Interviewer: Which surface of the target does this nanobody cover?

Designer: Mostly a face of beta strands, with adjoining loops, on a DipZ thioredoxin-like C-terminal domain-containing protein from Actinomycetota. All the structures and binding outcomes here are computed, not measured.

Interviewer: The target's sequence is: MPLNGFALDGVWRVADESATARGGSALEAHFQARRVFLVLSSKGNRRRAVRVLLDGRPVSAAEAGADVRDGRLEVAAQRLYRLVSLPEVEDRTLRLELPPDVTGYAFTFG

The starting nanobody is: DVQLVESGGGLVQPGGSLRLSCAASESISSFIYVAWYRQGPGEQRELVAVILDNGKIVYADSVKGRFTISRDNAKNMVYLLMSNLRPEDTAVYYCNRDEEGPWGQGTQVTVSS

Modelled complex:
Amino acid sequence: MPLNGFALDGVWRVADESATARGGSALEAHFQARRVFLVLSSKGNRRRAVRVLLDGRPVSAAEAGADVRDGRLEVAAQRLYRLVSLPEVEDRTLRLELPPDVTGYAFTFG
Amino acid sequence: DVQLVESGGGLVQPGGSLRLSCAASESISSFIYVAWYRQGPGEQRELVAVILDNGKIVYADSVKGRFTISRDNAKNMVYLLMSNLRPEDTAVYYCNRDEEGPWGQGTQVTVSS
């Protein structure tokens, strides 16, 4: 899903192929899929924690992708992060709450 | 089991070009994504480029403008065209669609005069 296929809250710096959180930043995406992935990076490869919510609640251990622990994703190196993994296809709303200097590039779903 | 096999690496002079190939044992039209990674001596594996099932492409900043990822669904191939190669591009290159593994043998790229 391209960046303009979802909603951005808060302050962001938007570029042609990415968006960087700048303050009070959140990203929401409505999806129909089993798994959700997002390419993310963190400025200077410094570890920064992103909160991962499904339908307004922190993702549970049963819903979390492999990179999410206790509803949080630690972003450092630029790579594909595994956010959500469900037993079957569901229609849900993802919300990410991002600290400044985390950059999002692209979603994909499975 | 889906197997991804890398090839096309070699020794090349700085400024040269190589095309790496990633051959899949199954139709790649069903893949959510395919990515190229590389691991240099003593380094962690890092993302080089990813092509998503929606056609979107993301490159690492260090290769943007020099490398091109592409896919050919009819041939079940993903390619990485590397141009203007530099010594710091020396690494074993891997293609993968699941960051946790299994990883293939990779293909060695060495950029040296």

Numbering runs sequentially along each chain, with no antibody scheme. Does V50G, in the binder's CDR2, make the association less stable?

Designer: Yes, it is predicted to be far less stable. V50 only grazes the target's V39, yet with glycine there is no reliable pose. The valine may fill space or steady its own strand. The starting sequence remains the working design.

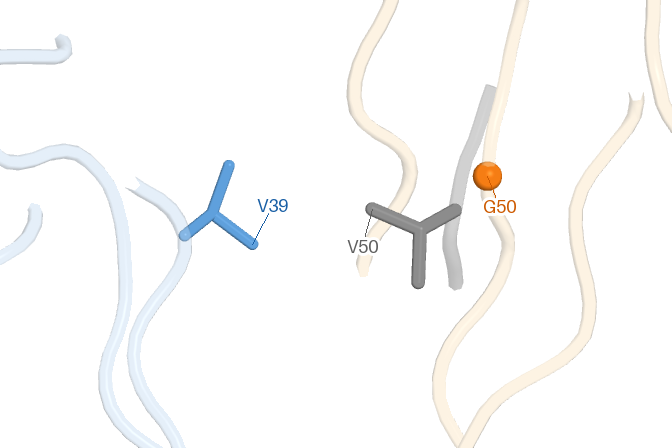
V50G beside target V39, with the old side chain gray, the new one orange and target residues blue. Throughout, dashed lines are the polar contacts of just the one model drawn; the text counts only contacts that most of the models share.

Interviewer: Would I32N, in CDR1, leave the nanobody binding any differently?

Designer: Yes, more weakly in the prediction. I32 rests against the target's F37, T108 and G110, while the asparagine version cannot be placed with confidence. A polar amide probably suits that largely nonpolar patch poorly, and I32 stays.

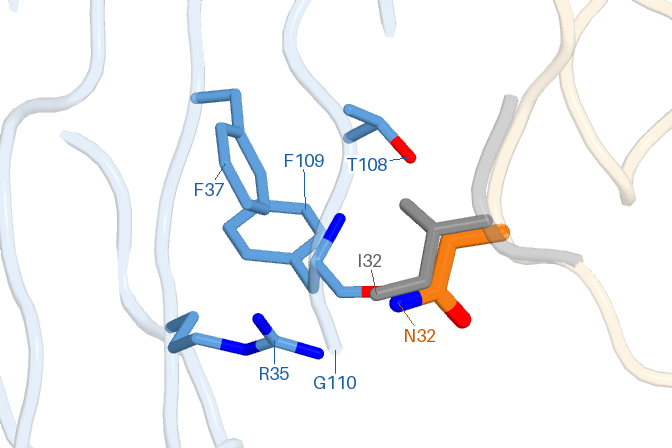
I32N with target R35, F37, T108, F109 and G110.

Interviewer: Can Y59Q, in CDR2, be regarded as beneficial?

Designer: No, it is predicted to be inconsequential. Either side chain just brushes the target's Q78. The binder's D61 gains hydrogen bonds to target Q78 and Y105, while its E99 leaves target R79, with no net benefit. The mutation is not kept.

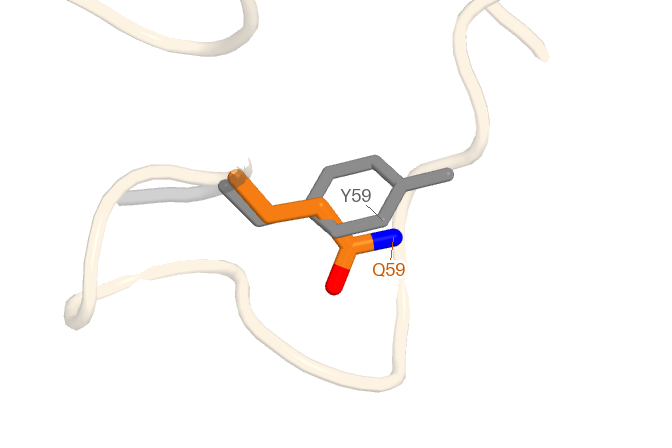
Y59Q, with no target residue close enough to be drawn.

Interviewer: Does N54K, also in CDR2, leave binding unchanged?

Designer: Yes, predicted binding is essentially unchanged. N54 hardly reaches the target's F107, and lysine finds no lasting partner. New hydrogen bonds to target Q78 and Y105 come with lost packing elsewhere, and the working design stays as it is.

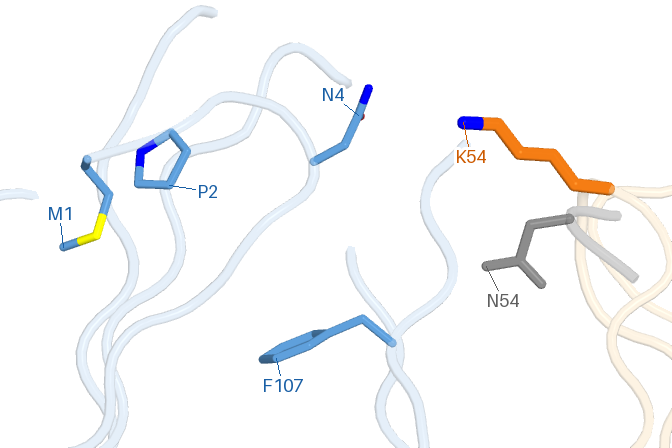
N54K with target M1, P2, N4 and F107.

Interviewer: Does N54Y make the association less stable?

Designer: No, the modelled association becomes more stable. Where asparagine made only glancing contact, tyrosine lies against the target's M1 and T108 and hydrogen-bonds to the backbone of F107. The added contact plausibly helps, and N54Y enters the working design.

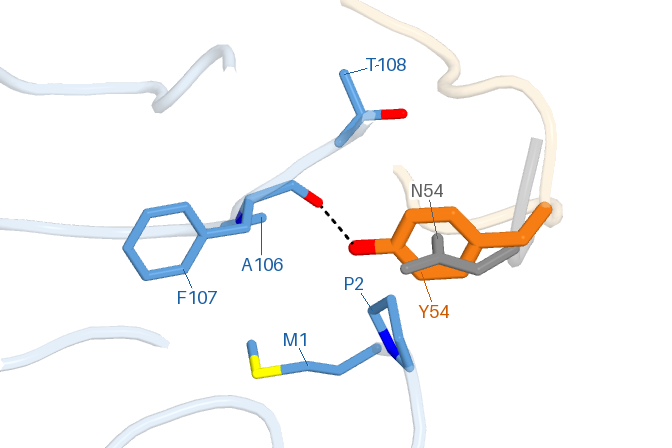
N54Y with target M1, P2, A106, F107 and T108.

Interviewer: Would E100D, in CDR3, change how it binds?

Designer: Yes, it is expected to bind more strongly. Glutamate both leans on the target's R82 and forms a salt bridge with it, whereas aspartate keeps only the bridge. The shorter side chain may hold the charge in place with less flexibility, though the contacts alone don't explain the gain. E100D is carried forward.

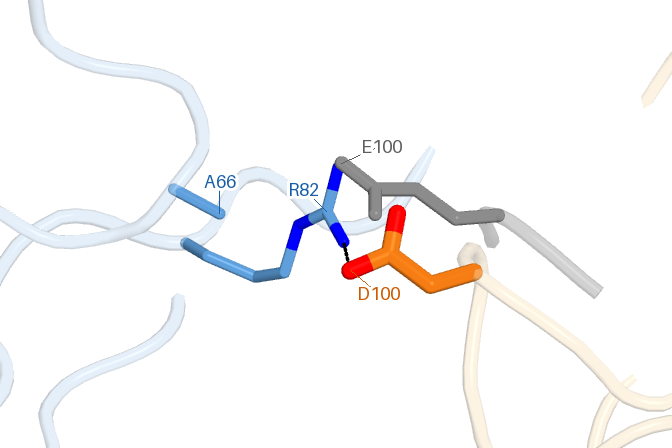
E100D with target A66 and R82.

Interviewer: Is D53V, in CDR2, beneficial?

Designer: No, it is predicted to be detrimental. D53 hydrogen-bonds to the target's T108, and valine, with no polar group on its side chain, merely skims it. Losing that bond is the likely cost, so D53 stays.

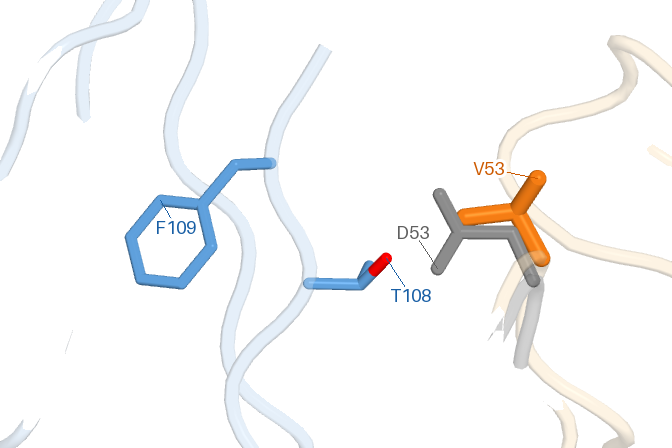
D53V with target T108 and F109.

Interviewer: Does D100R leave binding unchanged?

Designer: No, computed binding goes down sharply. The salt bridge to the target's R82 disappears, and arginine makes no stable contact in its place. Two positive charges probably repel here. The working design keeps D100.

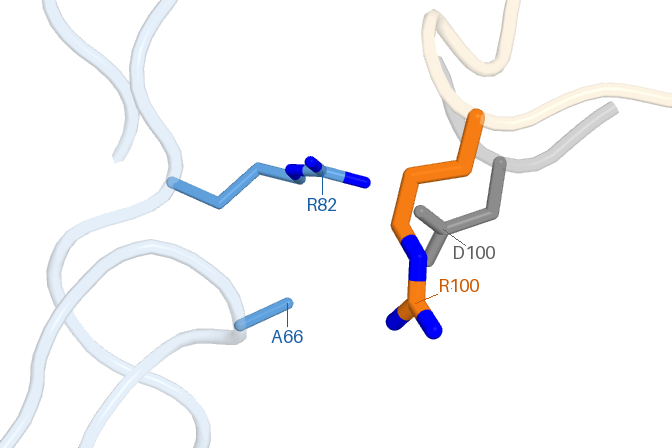
D100R with target A66 and R82.

Interviewer: Does Y54F destabilize the association?

Designer: Yes, greatly, by prediction. Phenylalanine lacks only the hydroxyl, but both the hydrogen bond to target F107 and the packing on M1 and T108 vanish. The hydroxyl may be what holds this particular ring in place. The binder's L47 picks up target R79 without making up the loss, and Y54 stays.

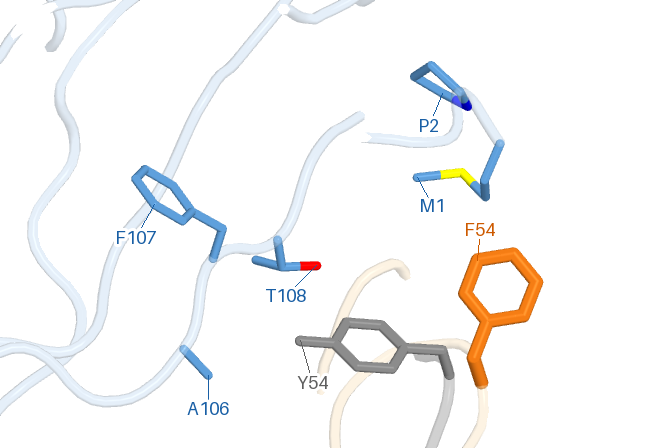
Y54F with target M1, P2, A106, F107 and T108.

Interviewer: Would D98L, in CDR3, make it bind any differently?

Designer: Yes, far more weakly in the model. D98 sits at the fringe of the target's R82, and leucine holds no contact at all. So light a touch hardly explains the drop, but the negative charge may attract R82, or the aspartate may shape the loop. D98 is retained.

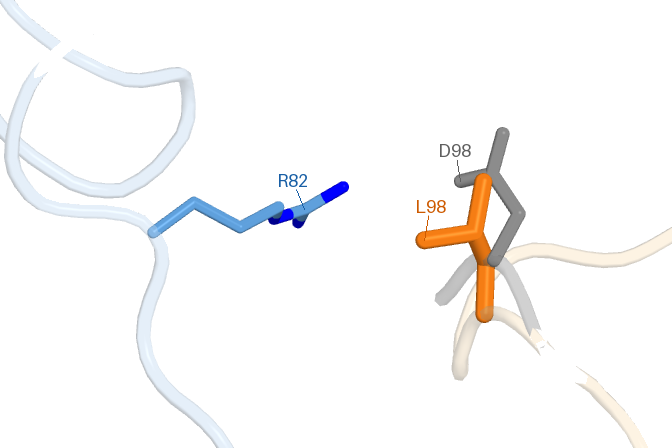
D98L with target R82.

Interviewer: Can I57Y, in CDR2, be counted as a benefit?

Designer: No, the prediction marks it as detrimental. Both residues scarcely meet the target's E17, but a salt bridge from the binder's K64 to E17 is lost. That might contribute, though the cause is uncertain. I57 stays.

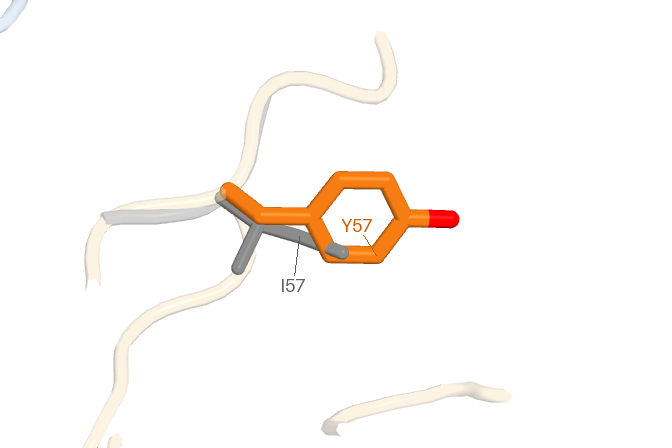
I57Y, with no target residue near enough to be drawn.

Interviewer: Does V50I leave binding as it is?

Designer: No, predicted binding goes up. Valine only grazed the target's V39, while isoleucine packs against both V39 and L80. The extra carbon seems to fill a hydrophobic gap, which fits glycine's poor showing. The binder's I32 loses target G110, and the K64 bridge to E17 goes here too, so that bridge looks dispensable. V50I joins the working design.

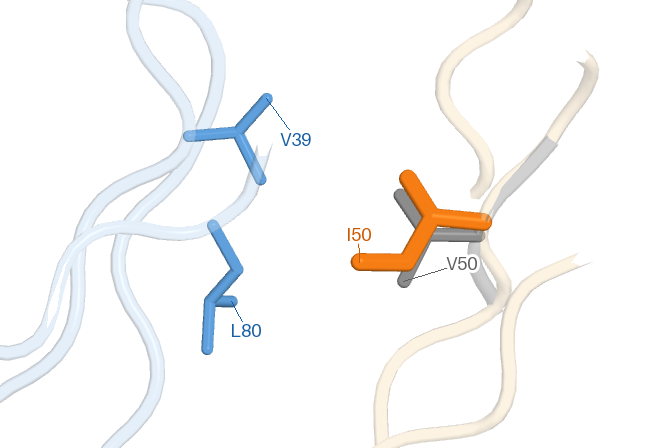
V50I with target V39 and L80.

Interviewer: Does L52W, in CDR2, make the association less stable?

Designer: Yes, much less stable, as computed. L52 sits against the target's T108, and with tryptophan no dependable pose emerges. The double ring is probably too bulky for the space, so leucine remains.

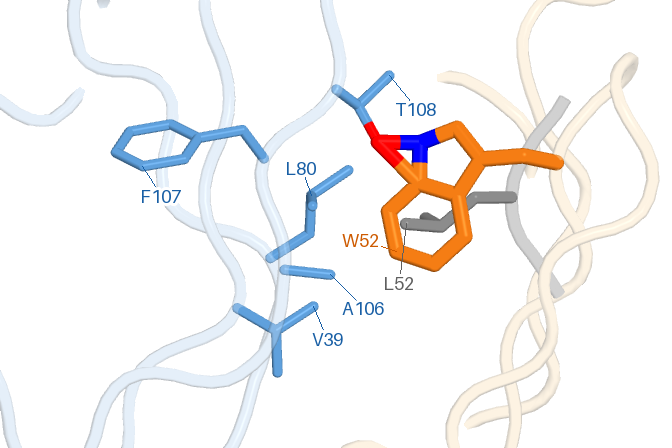
L52W with target V39, L80, A106, F107 and T108.

Interviewer: Would D100N alter binding?

Designer: Yes, it is predicted to bind more weakly. Asparagine is close to aspartate in size but neutral, and the salt bridge with the target's R82 fades to a faint touch. The binder's E99 gains a bridge to target R79, which does not compensate. Together with arginine's result, this suggests charge matters at position 100, and D100 stays.

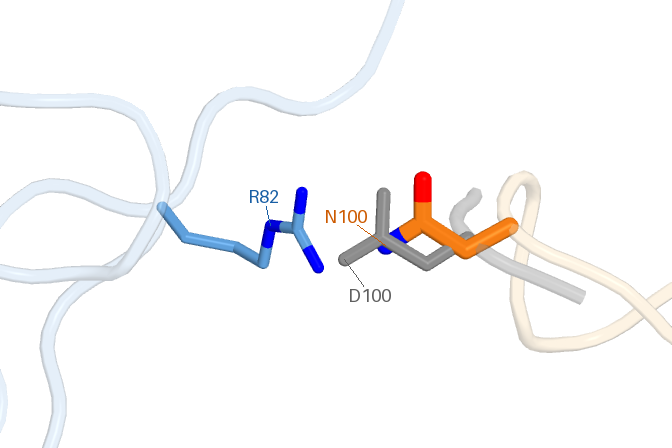
D100N with target R82.

Interviewer: Is Y54I beneficial for engaging the target?

Designer: No, it is inconsequential in the model. Tyrosine in the working design lies against target M1, P2 and T108 and bonds to the F107 backbone, while isoleucine only brushes F107 and T108. That hydrogen bond therefore appears not to be essential, and the contacts don't explain why isoleucine is tolerated when phenylalanine is not. Y54 is kept.

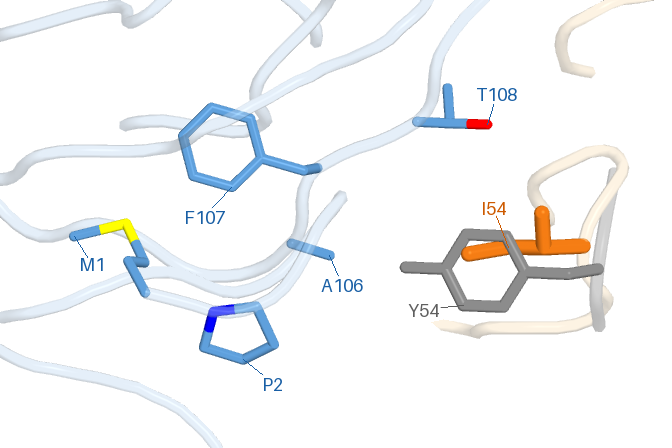
Y54I with target M1, P2, A106, F107 and T108.

Interviewer: Does I32S leave binding unchanged?

Designer: No, expected binding falls steeply. Packing on the target's F37 and T108 gives way to hydrogen bonds with T108 and the backbone of F109. Among other shifts, the binder's D53 and Y54 both lose hold of T108. As with asparagine, a polar side chain seems a poor substitute for hydrophobic bulk, so I32 stays.

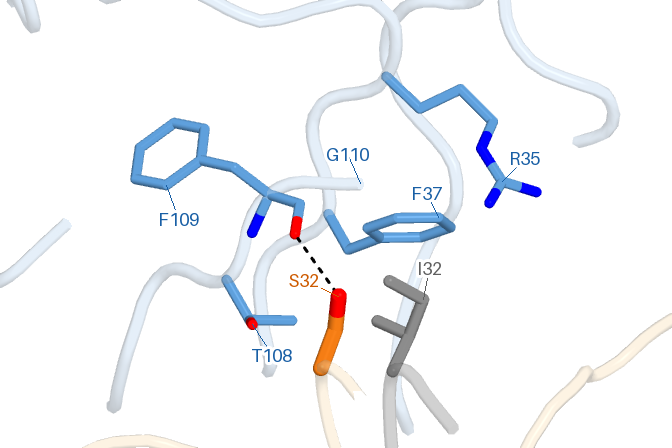
I32S with target R35, F37, T108, F109 and G110.

Interviewer: Does Y33T, in CDR1, make the association less stable?

Designer: Yes, the predicted loss is large. Y33 rests on the target's L80, while the smaller threonine barely reaches L80 and T108. The binder also loses I50's packing on V39 and D100's bridge to R82, although L47 and K64 gain contacts. The ring may help seat the whole interface, and it is retained.

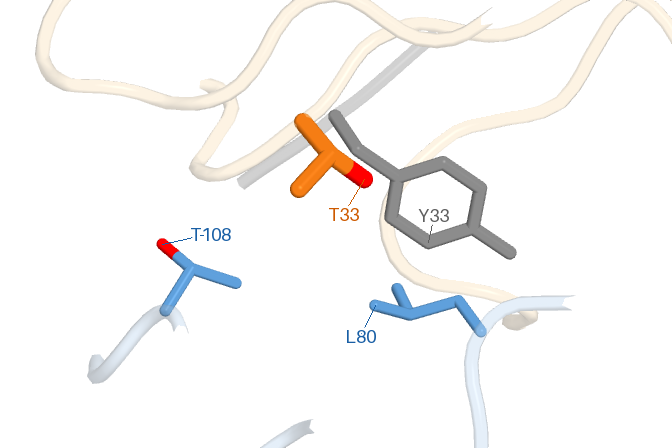
Y33T with target L80 and T108.

Interviewer: Which design comes out best overall?

Designer: The one carrying V50I/N54Y/E100D. It is predicted to bind far better than the start, with a confidently modelled interface. Its sequence is: DVQLVESGGGLVQPGGSLRLSCAASESISSFIYVAWYRQGPGEQRELVAIILDYGKIVYADSVKGRFTISRDNAKNMVYLLMSNLRPEDTAVYYCNRDEDGPWGQGTQVTVSS

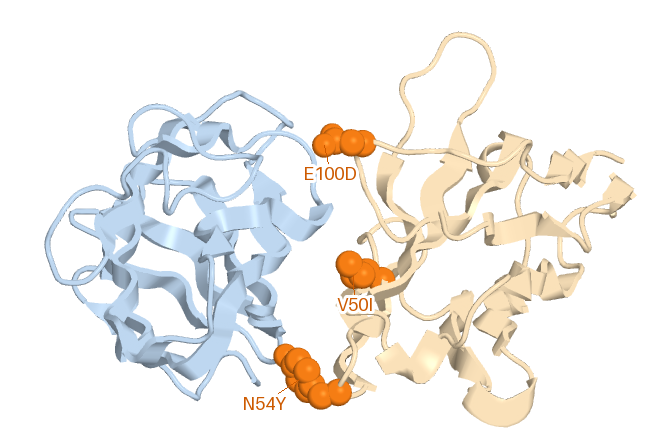
The final complex, with the target pale blue, the binder pale orange and the side chains that differ from the start as orange spheres.

Interviewer: What does this target want from a binder?

Designer: The predictions favor well-fitted hydrophobic side chains across the strands: binder I32 on target F37 and T108, Y33 on L80, I50 on V39 and L80, and L52 on T108. Binder L47, K56 and V58 add packing, but their importance is untested.

They also favor a hydrogen-bonding residue at binder position 53, facing T108, and tyrosine at 54, where isoleucine does about as well. In CDR3 they favor aspartates at 98 and 100, both of which form salt bridges with the target's R82 in the final model, while E99 lies against R79.

They disfavor polar replacements at 32, smaller side chains at 33 and 50, tryptophan at 52, valine at 53, phenylalanine at 54, tyrosine at 57, and removing or reversing the negative charge near the target's R82.